A leucine in a loop of the UPF0102 protein PCC7424_1324, from Cyanophyceae, sat cupped between the framework, CDR1 and CDR3 of a 126-residue nanobody. All structures and changes in binding described here were computed, not measured.

Target: MTTIGELGEKLVSEWLKTQEWSILQHRWRCRWGEIDIISQSTTDHSLAFIEVKTRNSRNWDSDGLLAINEKKQIKLIKSASLFLGEYPSLALFPCRFDVALVSYKKAKSSLSFQGLSEISLGKSVFWEGYQLTLNQYLESAFEVNIEL

Starting nanobody: QVQLQESGGGLVQAGGSLRLSCAASGRTSSIDLTGWYRQAPGKEREFVATISWDGSTDYADSVKGRFTISRDNAKNTVYLQMNSLKPEDTAVYYCAARALLRARDLEGVDVFKSYWGQGTQVTVSS

Co-folded model of the target and the binder:
Amino acid sequence: MTTIGELGEKLVSEWLKTQEWSILQHRWRCRWGEIDIISQSTTDHSLAFIEVKTRNSRNWDSDGLLAINEKKQIKLIKSASLFLGEYPSLALFPCRFDVALVSYKKAKSSLSFQGLSEISLGKSVFWEGYQLTLNQYLESAFEVNIEL
Amino acid sequence: QVQLQESGGGLVQAGGSLRLSCAASGRTSSIDLTGWYRQAPGKEREFVATISWDGSTDYADSVKGRFTISRDNAKNTVYLQMNSLKPEDTAVYYCAARALLRARDLEGVDVFKSYWGQGTQVTVSS
């Protein structure tokens, strides 16, 4: 049975495909945690490690949802490093960490199914009994600065 | 912090051989993975081969058995020996290296940073 979090992740994945990205992994797990989506640009081959935040629209606080706290940042960095260690052919491409914000609410009627082929930022789709919206997509939500 | 210089490209007849070199300079002691990628005109950049610090290698299926990656640690140089070359191998070949570096703002965290050369042209004529 598909959870609302899984629906949010699928929405983001389908939107990324329309943005010239290929999806490499969904819910990739390691000892440090889980990366929701790993994707690769079809144009410059860079990698994105993506956190998807799916929340009920009634409890929405978008400004607070974009932040990734330091503990989560460390886990994402360590997880990405493990991924790159397991996939040497990808290990040398540039990478970044992105955040996607998805809101949902229960669909009120038996509206026609629209499918995911018409996904646009900020526009609702109806899927599996929910109205879902990819509200924001933040590229490079945090960066890792290197000692010189 | 790391600079990479490719050499050895050129024009060769099908069936021939070339050896590419990738000389690394700068903070080379932090490099743990070096590899070759290639890009033909109008096509996506693709993986060719990697060699890790412990000598482990990995190859794209399209080059297995024909290409060999190797390293000379004394010279900080990685080589790509390309045998039985085909017109389909025509591309700009890029050397890339990964260095393990300390994060400035996240204490106790190490991250990988990638460095790329400018590329060397390989042309295989029929």
């Amino acid at each position: 049975m598909t959870t609302i979090g899984e629906l949010g992740e699928k929405l983001v994945s389908e939107w990324l495909k329309t943005q010239e990205w290929s999806i490499l992994q969904h819910r990739w797990r390691c000892r440090w945690g889980e990366i929701d989506i790993i994707s690769q640009s079809t144009t410059d081959h860079s990698l994105a490690f993506i956190e998807v935040k799916t929340r009920n629209s009634r409890n929405w606080d978008s400004d607070g949802l974009l932040a990734i706290n330091e503990k989560k940042q460390i886990k994402l960095i360590k997880s990405a490093s493990l991924f790159l260690g397991e996939y040497p052919s990808l290990a040398l491409f540039p990478c970044r960490f992105d955040v996607a914000l998805v809101s949902y609410k229960k669909a009120k009627s038996s509206l026609s199914f629209q499918g995911l082929s018409e996904i646009s930022l900020g526009k609702s789709v109806f899927w599996e009994g929910y109205q879902l919206t990819l509200n924001q997509y933040l590229e490079s939500a945090f960066e890792v600065n290197i000692e010189l | 912090q790391v600079q990479l210089q490719e050499s050895g490209g050129g024009l060769v007849q099908a069936g021939g051989s070339l050896r590419l070199s990738c000389a690394a300079s700068g903070r080379t002691s932090s490099i743990d993975l070096t590899g070759w990628y290639r890009q033909a005109p109008g096509k996506e950049r693709e993986f060719v081969a990697t060699i890790s610090w412990d000598g482990s290698t990995d190859y794209a299926d399209s080059v297995k058995g024909r290409f060999t990656i190797s390293r000379d640690n004394a010279k900080n140089t990685v080589y790509l020996q390309m045998n039985s070359l085909k017109p389909e191998d025509t591309a700009v070949y890029y050397c890339a290296a990964r260095a393990l570096l300390r994060a400035r703002d996240l204490e106790g965290v190490d991250v990988f940073k990638s460095y790329w050369g400018q590329g060397t042209q390989v042309t295989v004529s029929s």

Numbering runs sequentially along each chain, not by an antibody scheme. The leucine, target L92, touched binder L33, Y37, A96, R98, S114 and W116. CDR3 also paired its backbone with target N145 and E147 and lay against the target helix bearing E70, I74 and S81. Each variant was made from the baseline, the best design up to that point.

The A103I+V111I variant was predicted to bind less strongly than the baseline. Binder A103 had grazed target V144, N145 and E147, while V111 had rested on target V144. The variant could not be placed reliably. Larger side chains may have crowded this stretch, but neither mutation could be blamed alone.

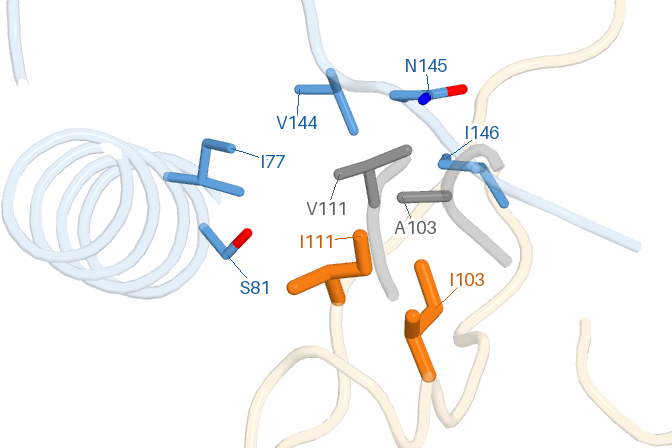
A103I+V111I near target I77, V144 and I146, with old side chains gray, new ones orange and target residues blue. In every panel, a dashed line is a polar contact in that particular model; the discussion ignores those that don't recur across predictions.

The model said A97L+R104M left the interface about as strong, so the baseline stayed. Binder position 97 still only brushed target L92. Methionine kept the arginine's backbone hydrogen bond to target N145 and added packing on I146, suggesting that this pairing did not need a positive side chain.

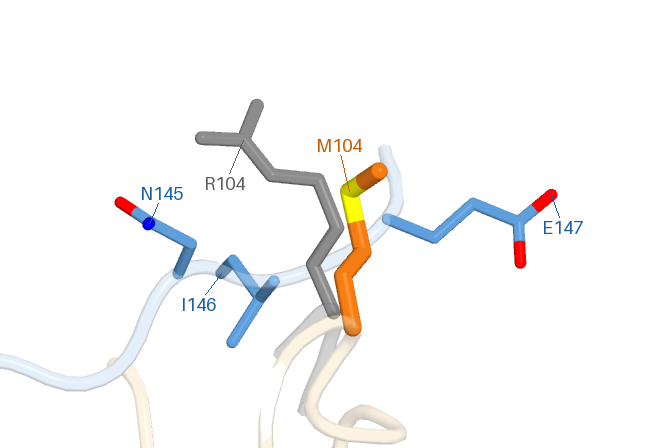
R104M beside target N145, I146 and E147.

With A103V+R104N, predicted binding was diminished. The original residues had lain along target N145 and E147, and the variant's placement was uncertain. As with isoleucine, a branched side chain at binder position 103 may have fitted poorly, though it again came with another mutation.

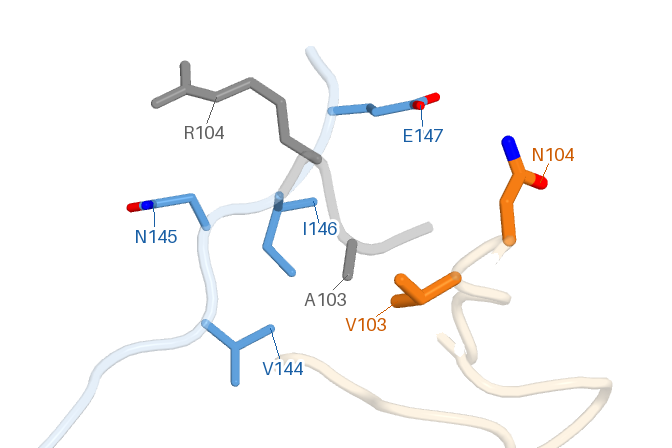
A103V+R104N laid onto the baseline pose, by target V144, N145 and E147.

The binder with V109A was a weaker predicted hit than the baseline. The valine had leaned on I74 in the target helix. No dependable pose emerged, but alanine was plausibly too short to keep that hydrophobic contact.

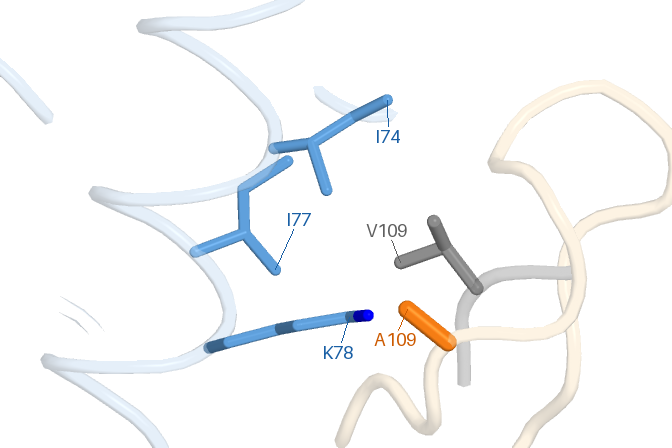
V109A laid onto the baseline pose, by target I74, I77 and K78.

Once R102Y+V111F was made, the binder was expected to grip more loosely. Binder R102 had paired backbones with target E147, and V111 had touched target V144. The new contacts were unresolved. Either lost charge near the glutamate or aromatic bulk at position 111 could have been responsible.

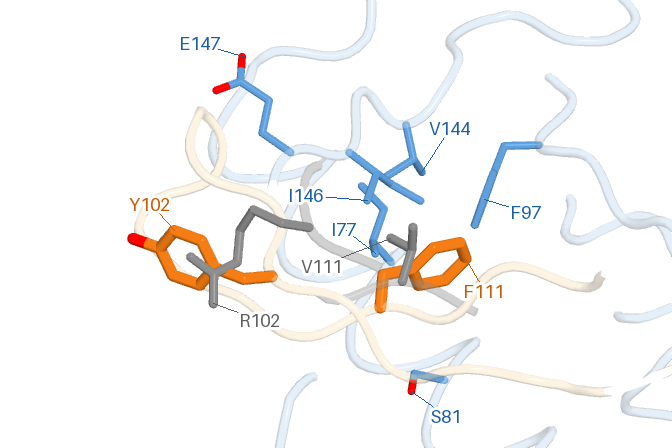
R102Y+V111F among target I77, F97, V144 and E147.

Given R98Y+S114T, the model expected diminished binding. Both original residues had pressed against target L92, and the serine had hydrogen-bonded to its backbone. A ring or an extra methyl may have disturbed this fit, although there was no trustworthy pose to show it.

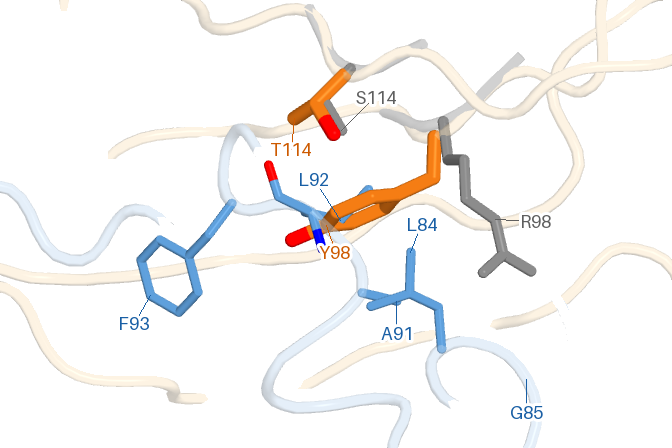
R98Y+S114T laid onto the baseline pose, by target L84, L92 and F93.

The D105N+E107G variant was predicted to bind more strongly and became the baseline. Binder D105 had hydrogen-bonded to target N145, whereas the asparagine bonded to the backbone of both E143 and N145. Binder E107 had lacked a steady contact, and the glycine lightly touched target E70 and I74. Removing negative charges near target E70 and E143 may have eased repulsion, but the credit belonged to the pair.

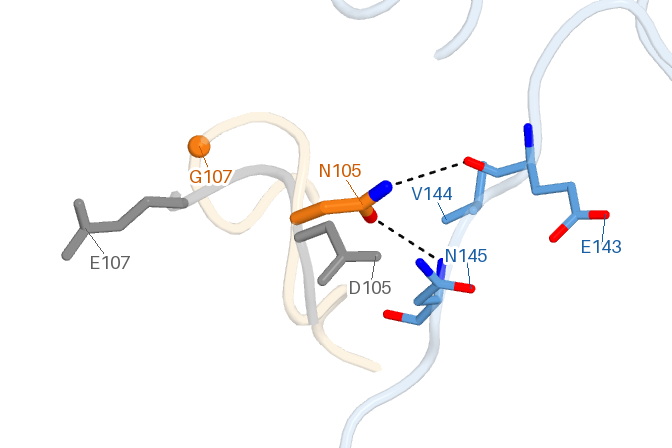
D105N+E107G with target E143, V144 and N145.

The model said D110N+S114R weakened the interface greatly. Binder D110 had only skimmed target I77 and S81, while S114 had bonded to target L92. The variant had no settled pose, and a long arginine in the serine's place seemed the likelier cause.

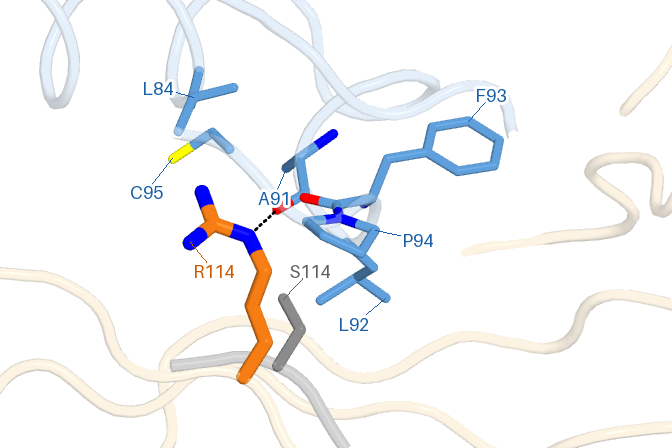
S114R near target L84, L92, F93 and P94.

For R104E+N105G, computed binding was sharply diminished. Binder R104 had formed a salt bridge with target E147 in this baseline, and N105 had bonded to the target backbone. The new arrangement was uncertain, but glutamate would be expected to repel E147, and glycine had no side-chain amide to offer.

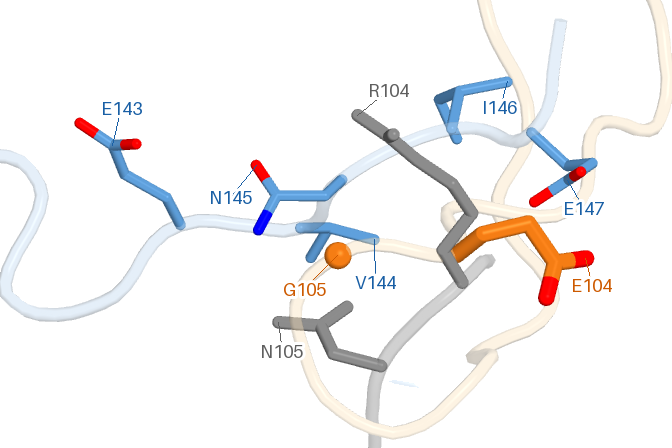
R104E+N105G laid onto the baseline pose, by target E143, N145 and E147.

The binder with F112P was a stronger predicted hit and was carried forward. The phenylalanine had rested on target S81, and proline met target L84 instead. Binder R27 gained a hydrogen bond to the backbone of target E147, although some packing was lost elsewhere. Proline's rigid ring may have favored a CDR3 shape that suited the site.

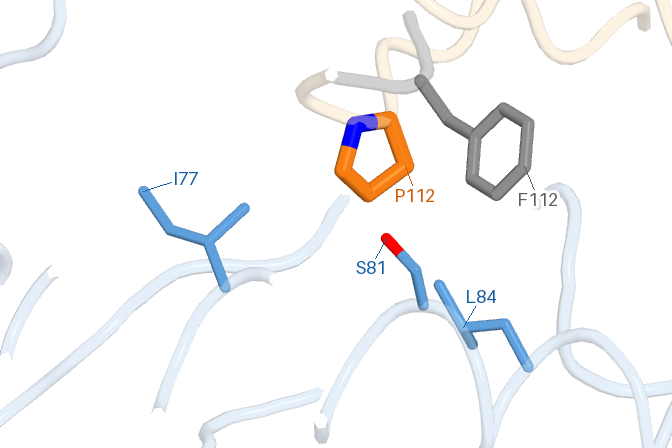
F112P beside target I77, S81 and L84.

Once S114N was made, the modelled grip was far looser. Asparagine kept the serine's hydrogen bond and packing with target L92, but binder R27, P112 and W116 lost contacts with target E147, L84 and F93, respectively. The larger side chain may have nudged the surrounding interface out of position.

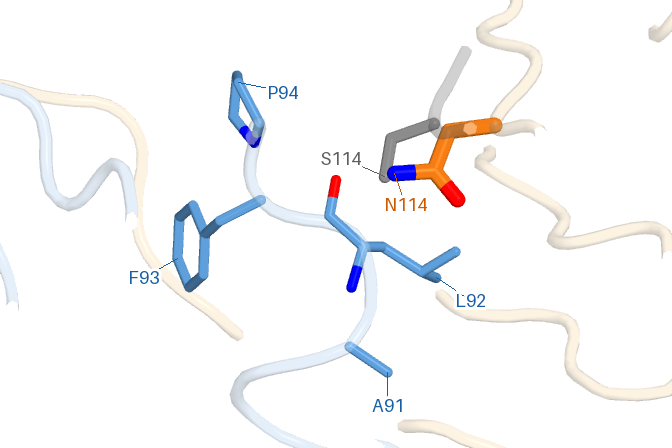
S114N beside target A91, L92, F93 and P94.

Given D32N, the model expected essentially unaltered binding, and the mutation was not kept. Neither aspartate nor asparagine at this CDR1 position held a lasting contact with the target.

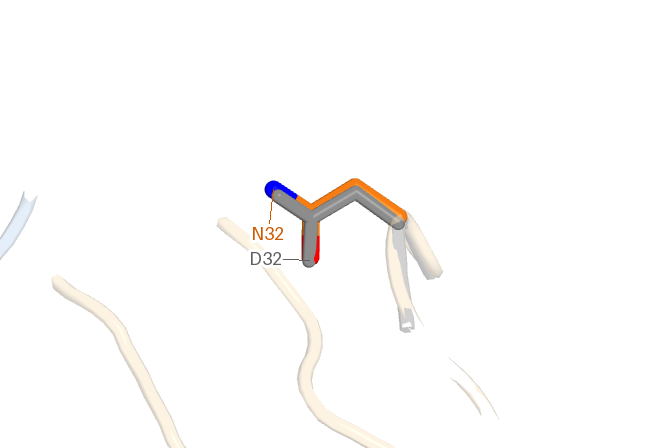
D32N, with no target residue near enough to draw.

The A96Y+R104H variant was predicted to bind far less strongly. Binder A96 had sat against target L92, and R104 had paired with target N145. No reliable pose was found. Since position 104 had tolerated methionine, crowding of L92 by tyrosine was a reasonable suspicion, though histidine could have contributed.

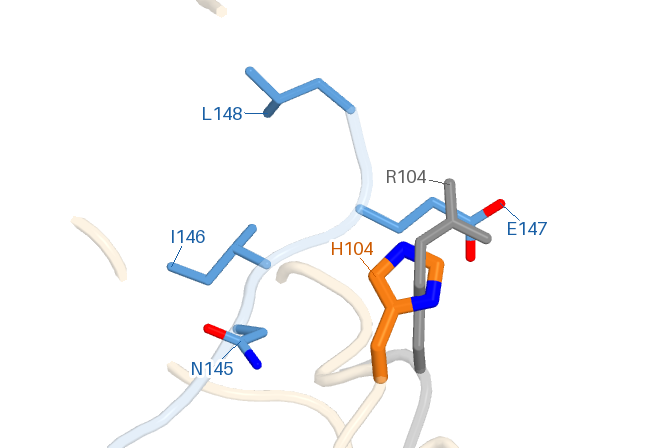
R104H beside target N145, I146, E147 and L148.

The model said L106T weakened the interface severely. The leucine had nestled among target E70, Q73, I74 and V144, with its backbone bonded to E70. The variant's contacts could not be established, but the shorter, more polar threonine probably covered this patch poorly.

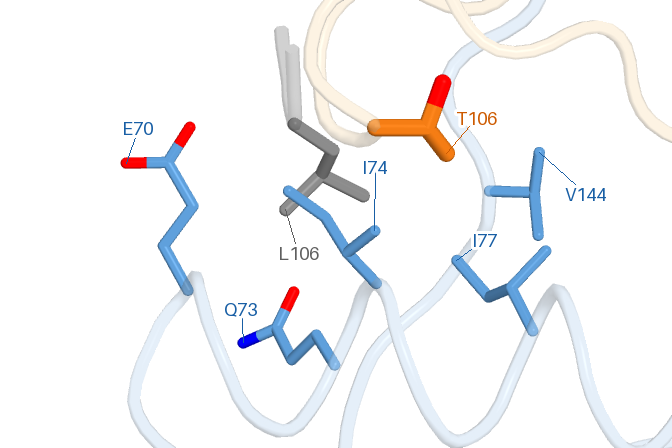
L106T among target E70, Q73, I74 and V144.

With K113I, predicted binding was enhanced, giving a new baseline. Neither lysine nor isoleucine touched the target consistently, and binder L106 lost packing against target E70 and V144. The contacts did not explain the gain.

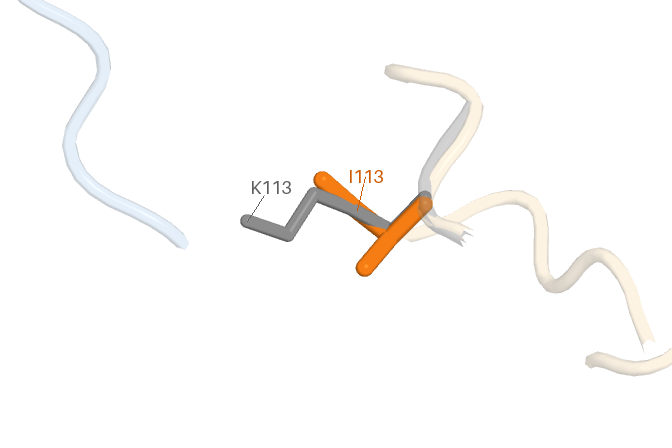
K113I, with no target residue near enough to draw.

The binder with D32N+T34M was a stronger predicted hit, and both mutations were kept. Position 32 still had no steady contact, and position 34 still just grazed target L92, while binder R45 gained a backbone hydrogen bond to target H45. D32N alone had been neutral on an earlier baseline, which pointed tentatively to the methionine, with no clear mechanism.

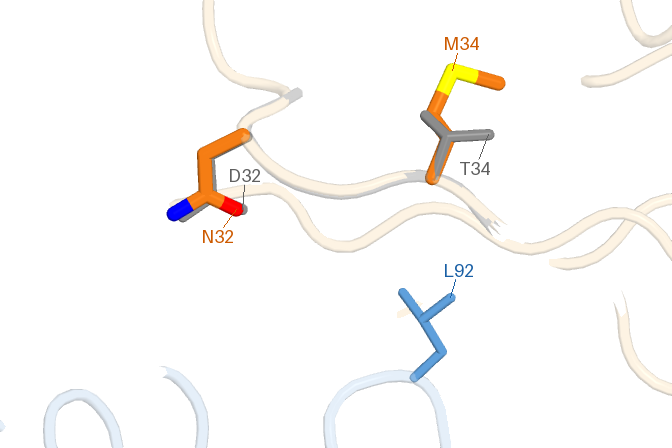
D32N+T34M with target L92.

Once V109Q was made, the binder was expected to grip far more loosely. Valine had contacted target I74, I77 and K78, and glutamine let go of I74. Contacts gained elsewhere, including a salt bridge from binder R102 to target E147, did not compensate. Together with V109A, this suggested that the helix needed compact hydrophobic bulk here.

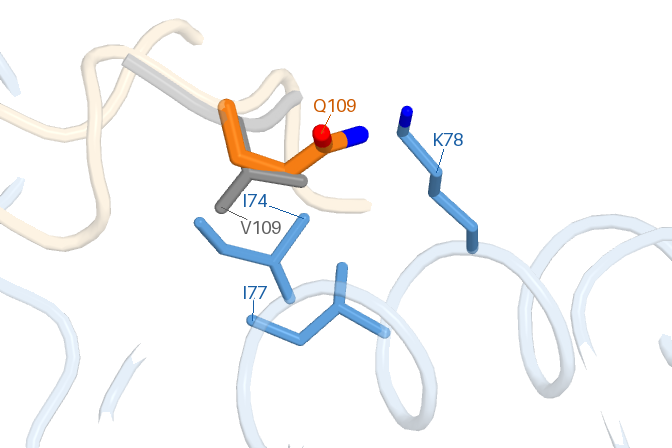
V109Q against target I74, I77 and K78.

Given L106N, the model expected greatly diminished binding. Asparagine kept the backbone bond to target E70, replaced packing on Q73 with a hydrogen bond, and touched I74. However, binder V109 lost its own contact with I74, and binder N105 lost packing on target N145. As with threonine, a polar residue seemed a poor substitute for leucine.

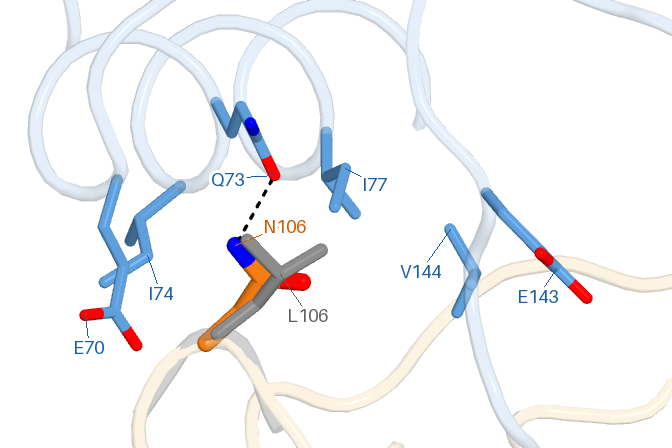
L106N among target E70, Q73, I74 and V144.

The best design carried D32N+T34M+D105N+E107G+F112P+K113I. It was predicted to bind far better than the starting nanobody, with a confidently modelled interface.

Final nanobody: QVQLQESGGGLVQAGGSLRLSCAASGRTSSINLMGWYRQAPGKEREFVATISWDGSTDYADSVKGRFTISRDNAKNTVYLQMNSLKPEDTAVYYCAARALLRARNLGGVDVPISYWGQGTQVTVSS

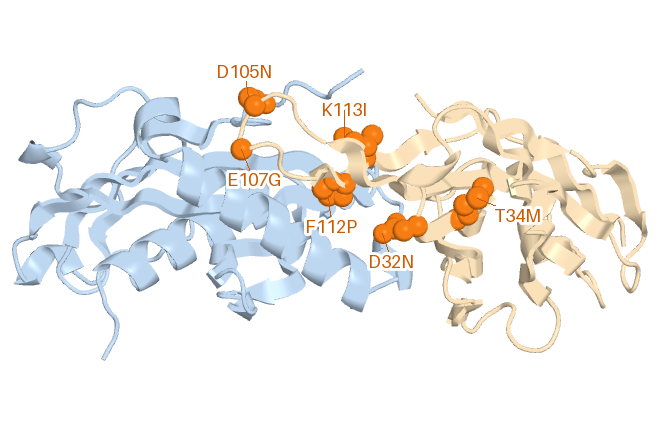
The whole final complex, with the target pale blue, the binder pale orange and side chains that differ from the start as orange spheres.

Overall, the predictions favored a binder that held the target in three places. Around target L92 and F93, binder L33, Y37 and W116 supplied hydrophobic surface, alongside a small A96 and a small, hydrogen-bonding S114. On the target helix, they favored leucine at binder position 106, valine at 109 and proline at 112. Along target E143 to E147, they favored backbone pairing through binder positions 102 and 104, valine at 111, and the neutral pair N105 and G107 over acidic residues. Binder I113 and the N32 and M34 pair helped for reasons the contacts left unclear.

The clearest things to avoid were polar residues at binder positions 106 and 109, a smaller side chain at 109, and a larger one at 114. Added bulk at 96, 103 or 111 and an acid at 104 also looked unfavorable, although that evidence came only from paired mutations.